Scientist: The target is the protein NrdI: MSAVVYFSSASRNTERFVEHCDFPSCGVNVFRIPLQPNAAPLNVREPYIIIVPTYGGGDARKAVPPQVKRFLNDPANREWIRGVIASGNTNFGEAYAAAGPIISRKCHVPLMYRFELMGTREDVHAVREGVRRFFSDTPTD

The starting minibinder is: MNEELLKYYKGKIDSYNGYFRAAIYHEALRQGIITFEEFKALSEYAKEKYKDDPDIVEAVEILVESQEIVEKARKQN

Here is the predicted structure of the unmutated complex.
């Protein structure tokens, strides 16, 4: 089994992107990291790619949403991550989608894709096919 | 070094889009299908072939740096 785990702010830009990718139709489960800090923690026990927005308005130290940090700081979740996809805003320059490289370094997994804002139709297609192919080409042990 | 595995993964790198190119052979390293030396060779292939895209080069370099840390820790334990 394989999954996408995502976090989306109140703007719902990342949520809409993930909905457009329609991962369940290619056999990939979808889990949402809760927005509210008092929500029950999400536990994922299968290989996943994480999709996250970048926070902080150009400040790399604030780039990774706290909810994502909480999820990935749990070693039982951390061991299942296989890659990261990040969104950002090119107006931030070098901080554009900085959550991606930060998670890639900390979790030792590839940065698999970056896109602006809520993504284009081409981004949706590329991520859907990239995720489908990755899990098809890398079956679970 | 296994030249048939390298040829296979070079083909996979070329068939993927964007940064997914590194993901396929990194997962092969994680599963033990390729060696760390083969992982580095595939990373050099990807950086040279896609050198006109600095985002791909950066993503591959970050991944190699990360995997060197992991490999060093493995050898010390």
């Amino acid at each position: 089994m394989s999954a996408v785990v995502y976090f989306s702010s109140a703007s719902r830009n990342t949520e809409r992107f993930v909905e457009h990718c329609d991962f369940p139709s290619c056999g990939v489960n979808v889990f949402r990291i809760p927005l509210q800090p008092n929500a029950a923690p999400l536990n994922v026990r299968e290989p996943y790619i994480i999709i996250v927005p970048t926070y902080g308005g150009g400040d790399a130290r604030k780039a990774v949403p706290p909810q994502v940090k909480r999820f990935l700081n749990d070693p039982a979740n951390r061991e299942w991550i296989r890659g990261v996809i990040a969104s950002g805003n090119t107006n931030f320059g070098e901080a554009y989608a900085a959550a991606g490289p930060i998670i890639s370094r900390k979790c030792h997994v590839p940065l698999m894709y970056r896109f602006e804002l809520m993504g284009t139709r081409e981004d949706v297609h590329a991520v859907r096919e990239g995720v489908r192919r990755f899990f098809s080409d890398t079956p679970t042990d | 070094m296994n030249e048939e595995l390298l040829k296979y993964y070079k083909g996979k790198i070329d068939s993927y889009n964007g940064y997914f190119r590194a993901a396929i052979y990194h997962e092969a390293l994680r599963q033990g299908i390729i060696t760390f030396e083969e992982f580095k060779a595939l990373s050099e292939y990807a950086k040279e072939k896609y050198k006109d895209d600095p985002d791909i080069v950066e993503a591959v370099e970050i991944l190699v740096e990360s995997q060197e840390i992991v490999e060093k820790a493995r050898k010390q334990n």

Colleague: All structures and binding effects here are computed predictions, not laboratory measurements.

Scientist: Do the binder edits F20→Y and I24→Q favour or disfavour complex formation?

Colleague: Neither, by prediction, so the starting sequence remains our working design. Binder F20 nestles against target M112, Y113, V127, G130 and V131, with a backbone hydrogen bond to M112. Tyrosine loses that bond and both valines, while Q24 adds a hydrogen bond to target D137, perhaps compensating.

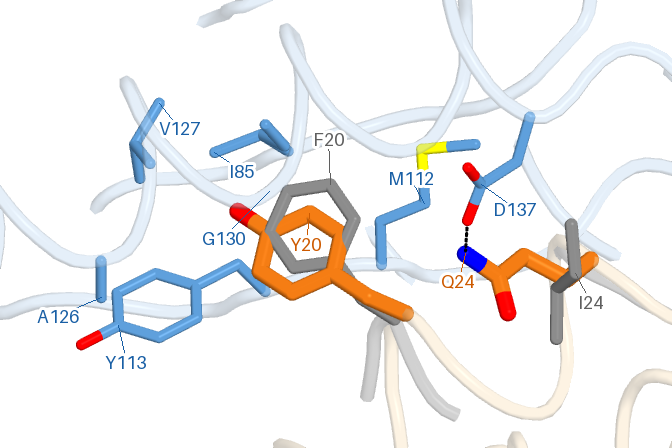
F20→Y and I24→Q near target M112, Y113 and D137, with old side chains gray, new ones orange and target residues blue. Here and below, any dashes link polar atoms that lie close in one sampled model; the discussion ignores those that don't recur across predictions.

Scientist: What is predicted for Y19→W, H26→W, E27→D and L63→F?

Colleague: Complex formation is predicted to be strongly disfavoured. The tryptophans lose hydrogen bonds to target R114 and the H108 backbone, the shorter D27 no longer reaches target T138, and F63 leaves target V109. The larger rings may fit poorly, but no single edit can be blamed.

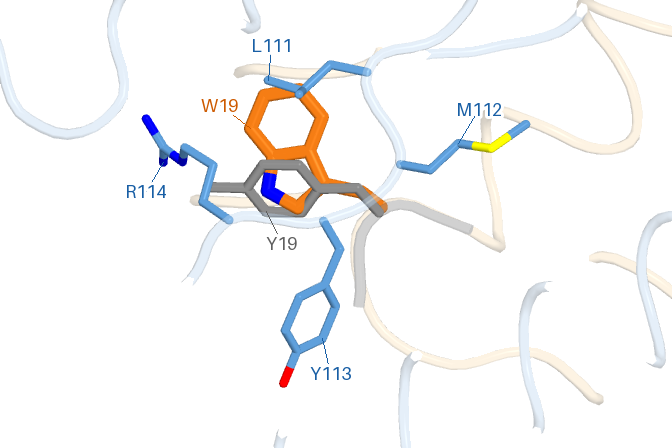
Y19→W beside target L111, M112, Y113 and R114.

Scientist: Are F20→R, H26→S, E27→Q and Q31→K harmful or helpful?

Colleague: Very harmful in the prediction. No reliable bound arrangement emerges, so the new contacts are unknown. Plausibly, arginine brings charge into a largely nonpolar patch, while glutamine cannot replace binder E27's salt bridge with target R82.

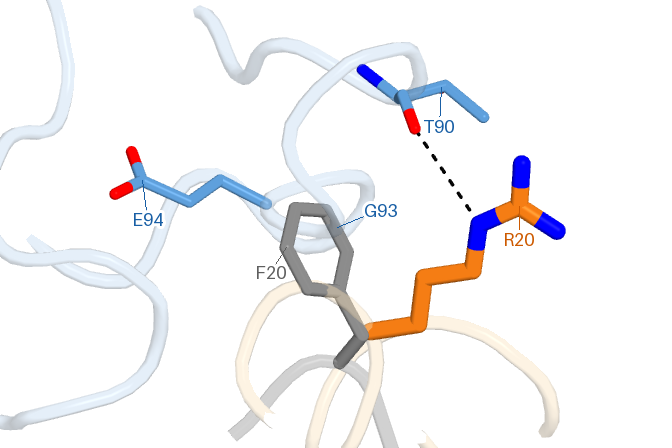
F20→R, with the old binder overlaid on the new pose, near target T90, G93 and E94.

Scientist: Would Y19→F, A23→F, D55→E and V70→Q make a stronger or weaker candidate?

Colleague: Neither; predicted binding seems equivalent, and the working design stays. F19 trades the hydrogen bond to target R114 for nonpolar contacts including I85 and V127. F23 keeps only target P110, losing M112 and F134. E55 exchanges the salt bridge with target R114 for a backbone hydrogen bond, and Q70 still meets target H108. Gains and losses may cancel.

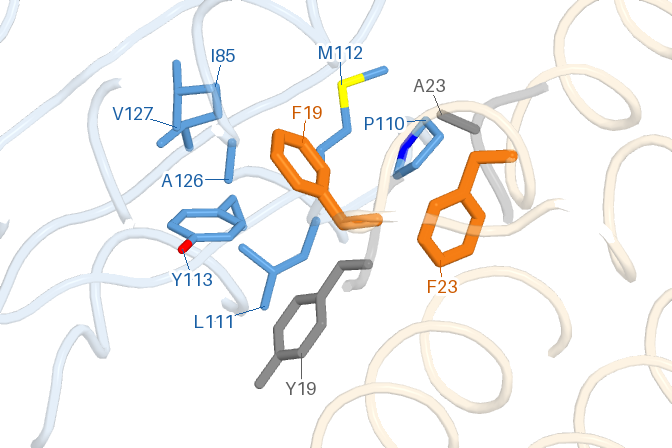
Y19→F and A23→F near target I85, P110, M112 and V127.

Scientist: Is complex formation favoured or disfavoured by A22→S, Q31→R and Q67→N?

Colleague: Favoured, the prediction says, and this becomes the working design. Binder Q31 hydrogen-bonds to the backbone of target P139; the longer arginine also bonds to T138's backbone and rests against that residue. N67 preserves the bond to target H108's backbone, and S22 has no consistent contact. Arginine suits backbone carbonyls, but its contribution isn't isolated.

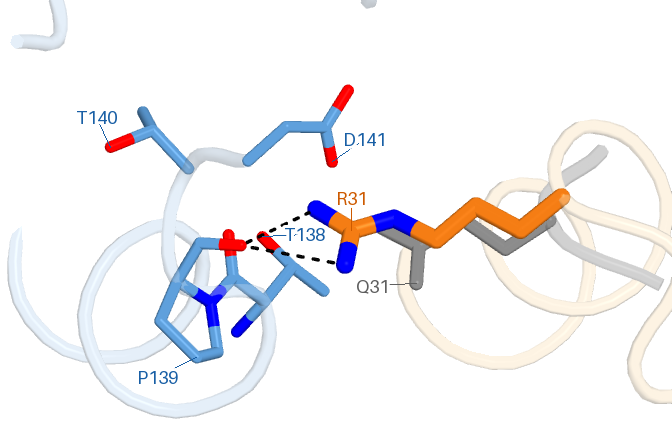
Q31→R beside target T138, P139, T140 and D141.

Scientist: What should we expect from F20→S and I62→H?

Colleague: Complex formation is predicted to be disfavoured. Of phenylalanine's broad patch, serine retains only target G130, and H62 gives up isoleucine's contact with target R105. Lost nonpolar packing is a likely cause.

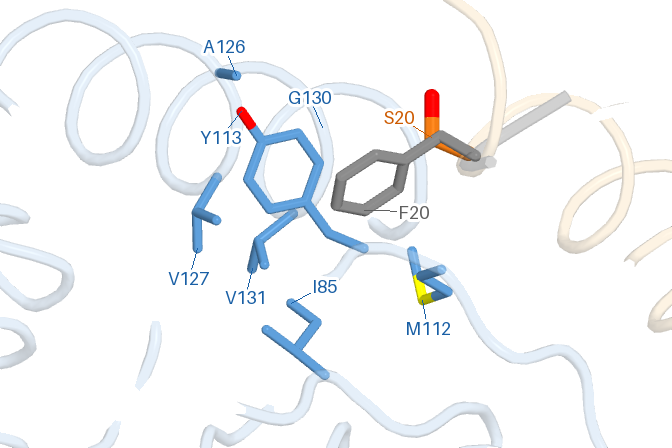
F20→S facing target M112, Y113, V127, G130 and V131.

Scientist: Do D55→E and E58→K harm or help?

Colleague: Neither, going by the prediction, so they aren't kept. Either acid at binder position 55 lies against target R114 and forms a salt bridge, while position 58 has no lasting contact before or after.

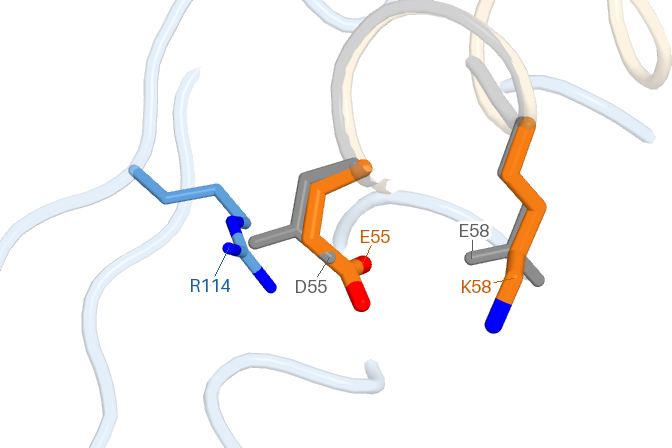
D55→E and E58→K near target R114.

Scientist: Would a candidate with N2→D, R31→Q and K75→V be stronger or weaker?

Colleague: Its modelled binding is about equal, so nothing changes. Q31 only grazes target P139, losing arginine's bonds to the backbone, and binder positions 2 and 75 stay off the interface. Target R114 switches its salt bridge from binder D55 to E58. Arginine at 31 looks dispensable here.

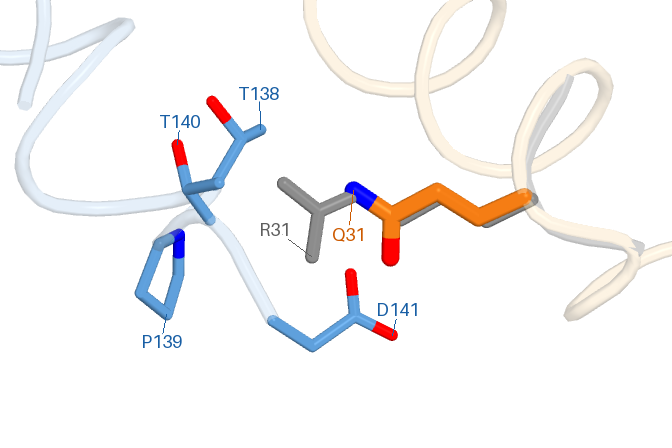
R31→Q beside target T138 and P139.

Scientist: Do E4→K, K12→L, Y19→L and Q76→A favour or disfavour the complex?

Colleague: They are predicted to favour it, and all four enter the working design. L19 drops tyrosine's hydrogen bond to target R114 but adds L111 to its contacts with M112 and Y113. Leucine may suit this largely nonpolar stretch, though the edits aren't separated. L12 forfeits a salt bridge with target D137 and just brushes R133. Binder positions 4 and 76 make no regular contact.

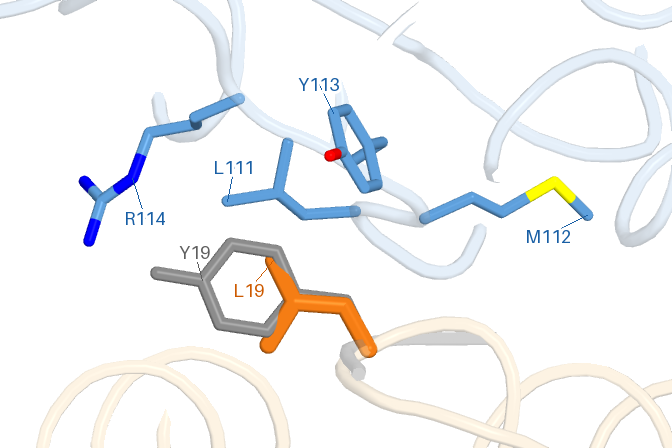
Y19→L beside target L111, M112, Y113 and R114.

Scientist: What is the outlook for R31→Q and N67→Q?

Colleague: They are predicted to leave complex formation essentially unaffected, so R31 and N67 stay. Q31 loses target T138 but hydrogen-bonds to D141 and the P139 backbone. Either amide at 67 reaches target H108's backbone. Both positions seem to accept alternative hydrogen-bond donors.

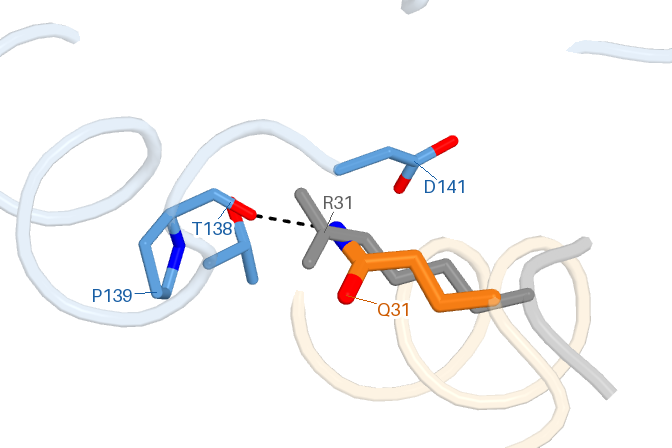
R31→Q near target T138, P139 and D141.

Scientist: Are A46→V and D55→E harmful or helpful?

Colleague: Slightly helpful, as modelled, and both are carried forward. The longer E55 keeps the salt bridge with target R114 and adds packing against it; V46 has no persistent target contact. D55→E made no difference alongside E58→K, so the source of this small gain is uncertain.

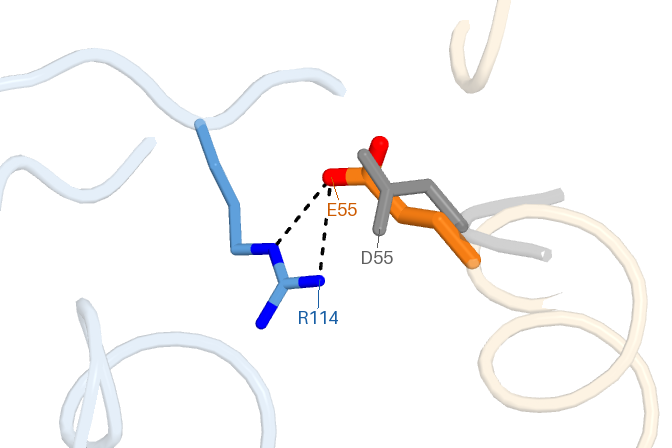
D55→E beside target R114.

Scientist: Would L19→Y, A23→V and E27→I give a stronger or weaker candidate?

Colleague: Much weaker, by prediction. Y19 merely skims the target where leucine sat closely, and V23 swaps target F134 for P110. I27 still touches target R82 but cannot pair with its charge. Binder F20 also loses its backbone bond to target M112. Any of these could contribute.

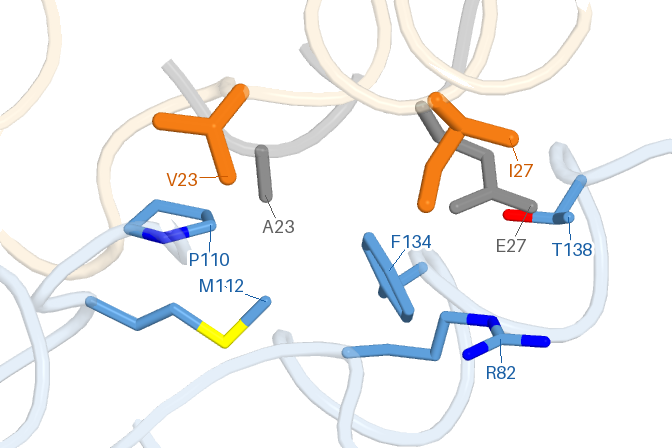
E27→I and A23→V near target R82, P110, M112 and F134.

Scientist: Is the complex favoured or disfavoured by L19→Y, S22→A and I62→T?

Colleague: Disfavoured, in the prediction. Y19 holds only target Y113, losing L111 and M112, while position 22 scarcely meets target P110 either way. T62 gains a hydrogen bond to target R105, but binder F20's backbone bond and E55's salt bridge disappear, which may outweigh it.

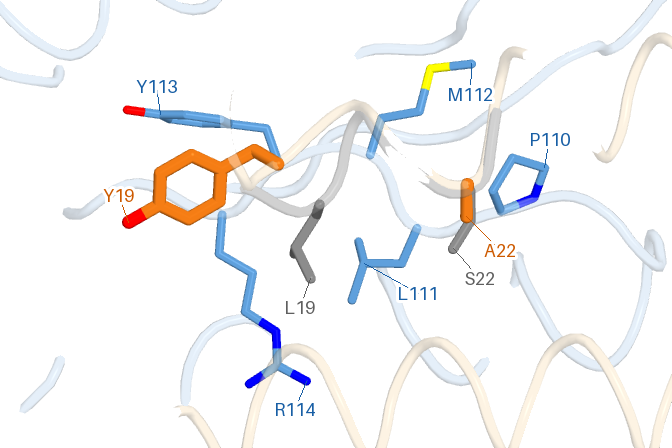
L19→Y and S22→A near target P110, L111, M112 and Y113.

Scientist: What is predicted for L12→Y, I24→H and H26→Y?

Colleague: Complex formation is expected to be disfavoured. Y12 reaches target D137, H24 bonds to that residue's backbone, and Y26 keeps the bond to target H108 while adding packing. However, binder F20 loses target V131, and binder A23 loses target M112. Bulkier neighbours may ease the helix away from its nonpolar seat.

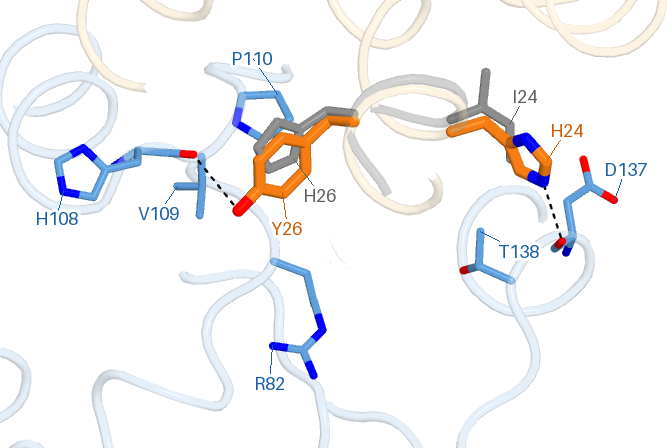
H26→Y and I24→H near target H108, P110, D137 and T138.

Scientist: Do Y16→A and H26→Y harm or help?

Colleague: They do considerable harm to predicted binding. Alanine loses tyrosine's hydrogen bond to target D137 and hardly reaches R133. Y26 again keeps histidine's contacts, but binder F20's backbone bond goes. Removing Y16 may be costly, although H26→Y appears in both of these weaker candidates.

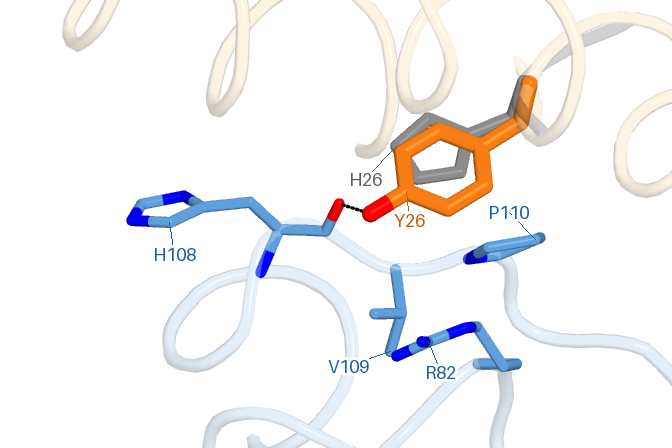
H26→Y beside target R82, H108, V109 and P110.

Scientist: Would K10→R, L19→Y and E55→D make the candidate stronger or weaker?

Colleague: Weaker, the prediction suggests. Y19 exchanges target L111 for R114 and gains a backbone bond with M112. D55 keeps its salt bridge, and R10 stays off the interface. Elsewhere, binder Y16 and R31 lose hydrogen bonds to target D137 and T138, respectively. The local contacts don't clearly explain the result, but every candidate restoring Y19 fares worse, always with other edits.

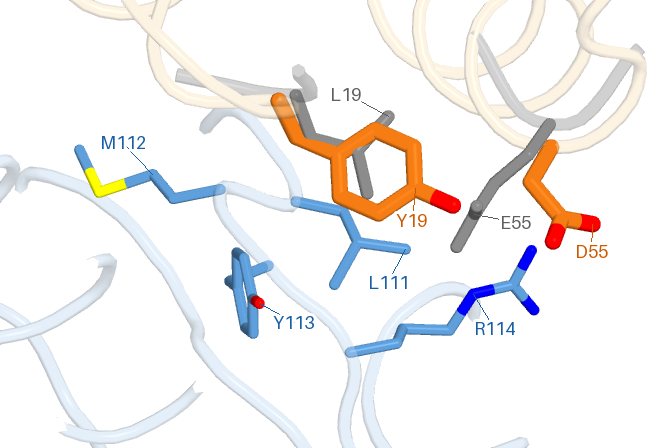
L19→Y and E55→D near target L111, M112, Y113 and R114.

Scientist: Which design is best overall?

Colleague: The working design carrying E4→K, K12→L, Y19→L, A22→S, Q31→R, A46→V, D55→E, Q67→N and Q76→A. It is predicted to bind far better than the start, with a confidently modelled interface: MNEKLLKYYKGLIDSYNGLFRSAIYHEALRRGIITFEEFKALSEYVKEKYKDDPEIVEAVEILVESNEIVEKARKAN

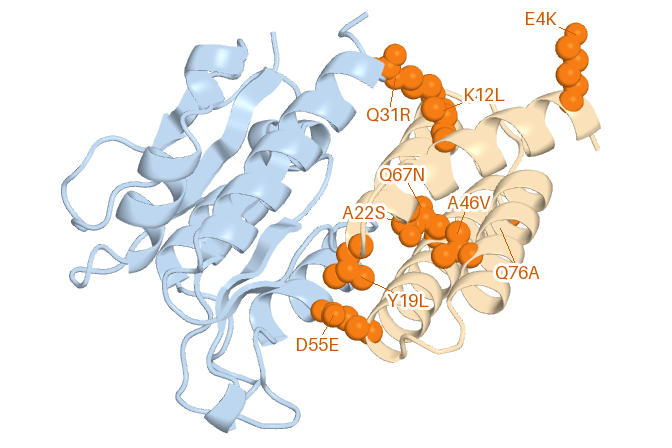
The final complex, with target pale blue, binder pale orange and side chains changed from the start as orange spheres.

Scientist: What does this target want from a binder?

Colleague: The predictions favour a nonpolar centre: leucine at binder position 19 against target L111 to Y113, phenylalanine at 20 reaching target V127 and V131 while bonding backbone to backbone with M112, and alanine at 23 against target M112 and F134.

Around it, they favour binder Y16 against target R133 and D137, binder H26 bonding to target H108's backbone, and acids at 27 and 55 pairing with target R82 and R114. Binder I62 and L63 supply aliphatic packing, while positions 31 and 67 accept different hydrogen-bond donors.

Candidates fare worse with serine or arginine at 20, alanine at 16, larger rings at 26, or replacements for E27 or I62. Those edits all come in combinations, so each warning is an inference.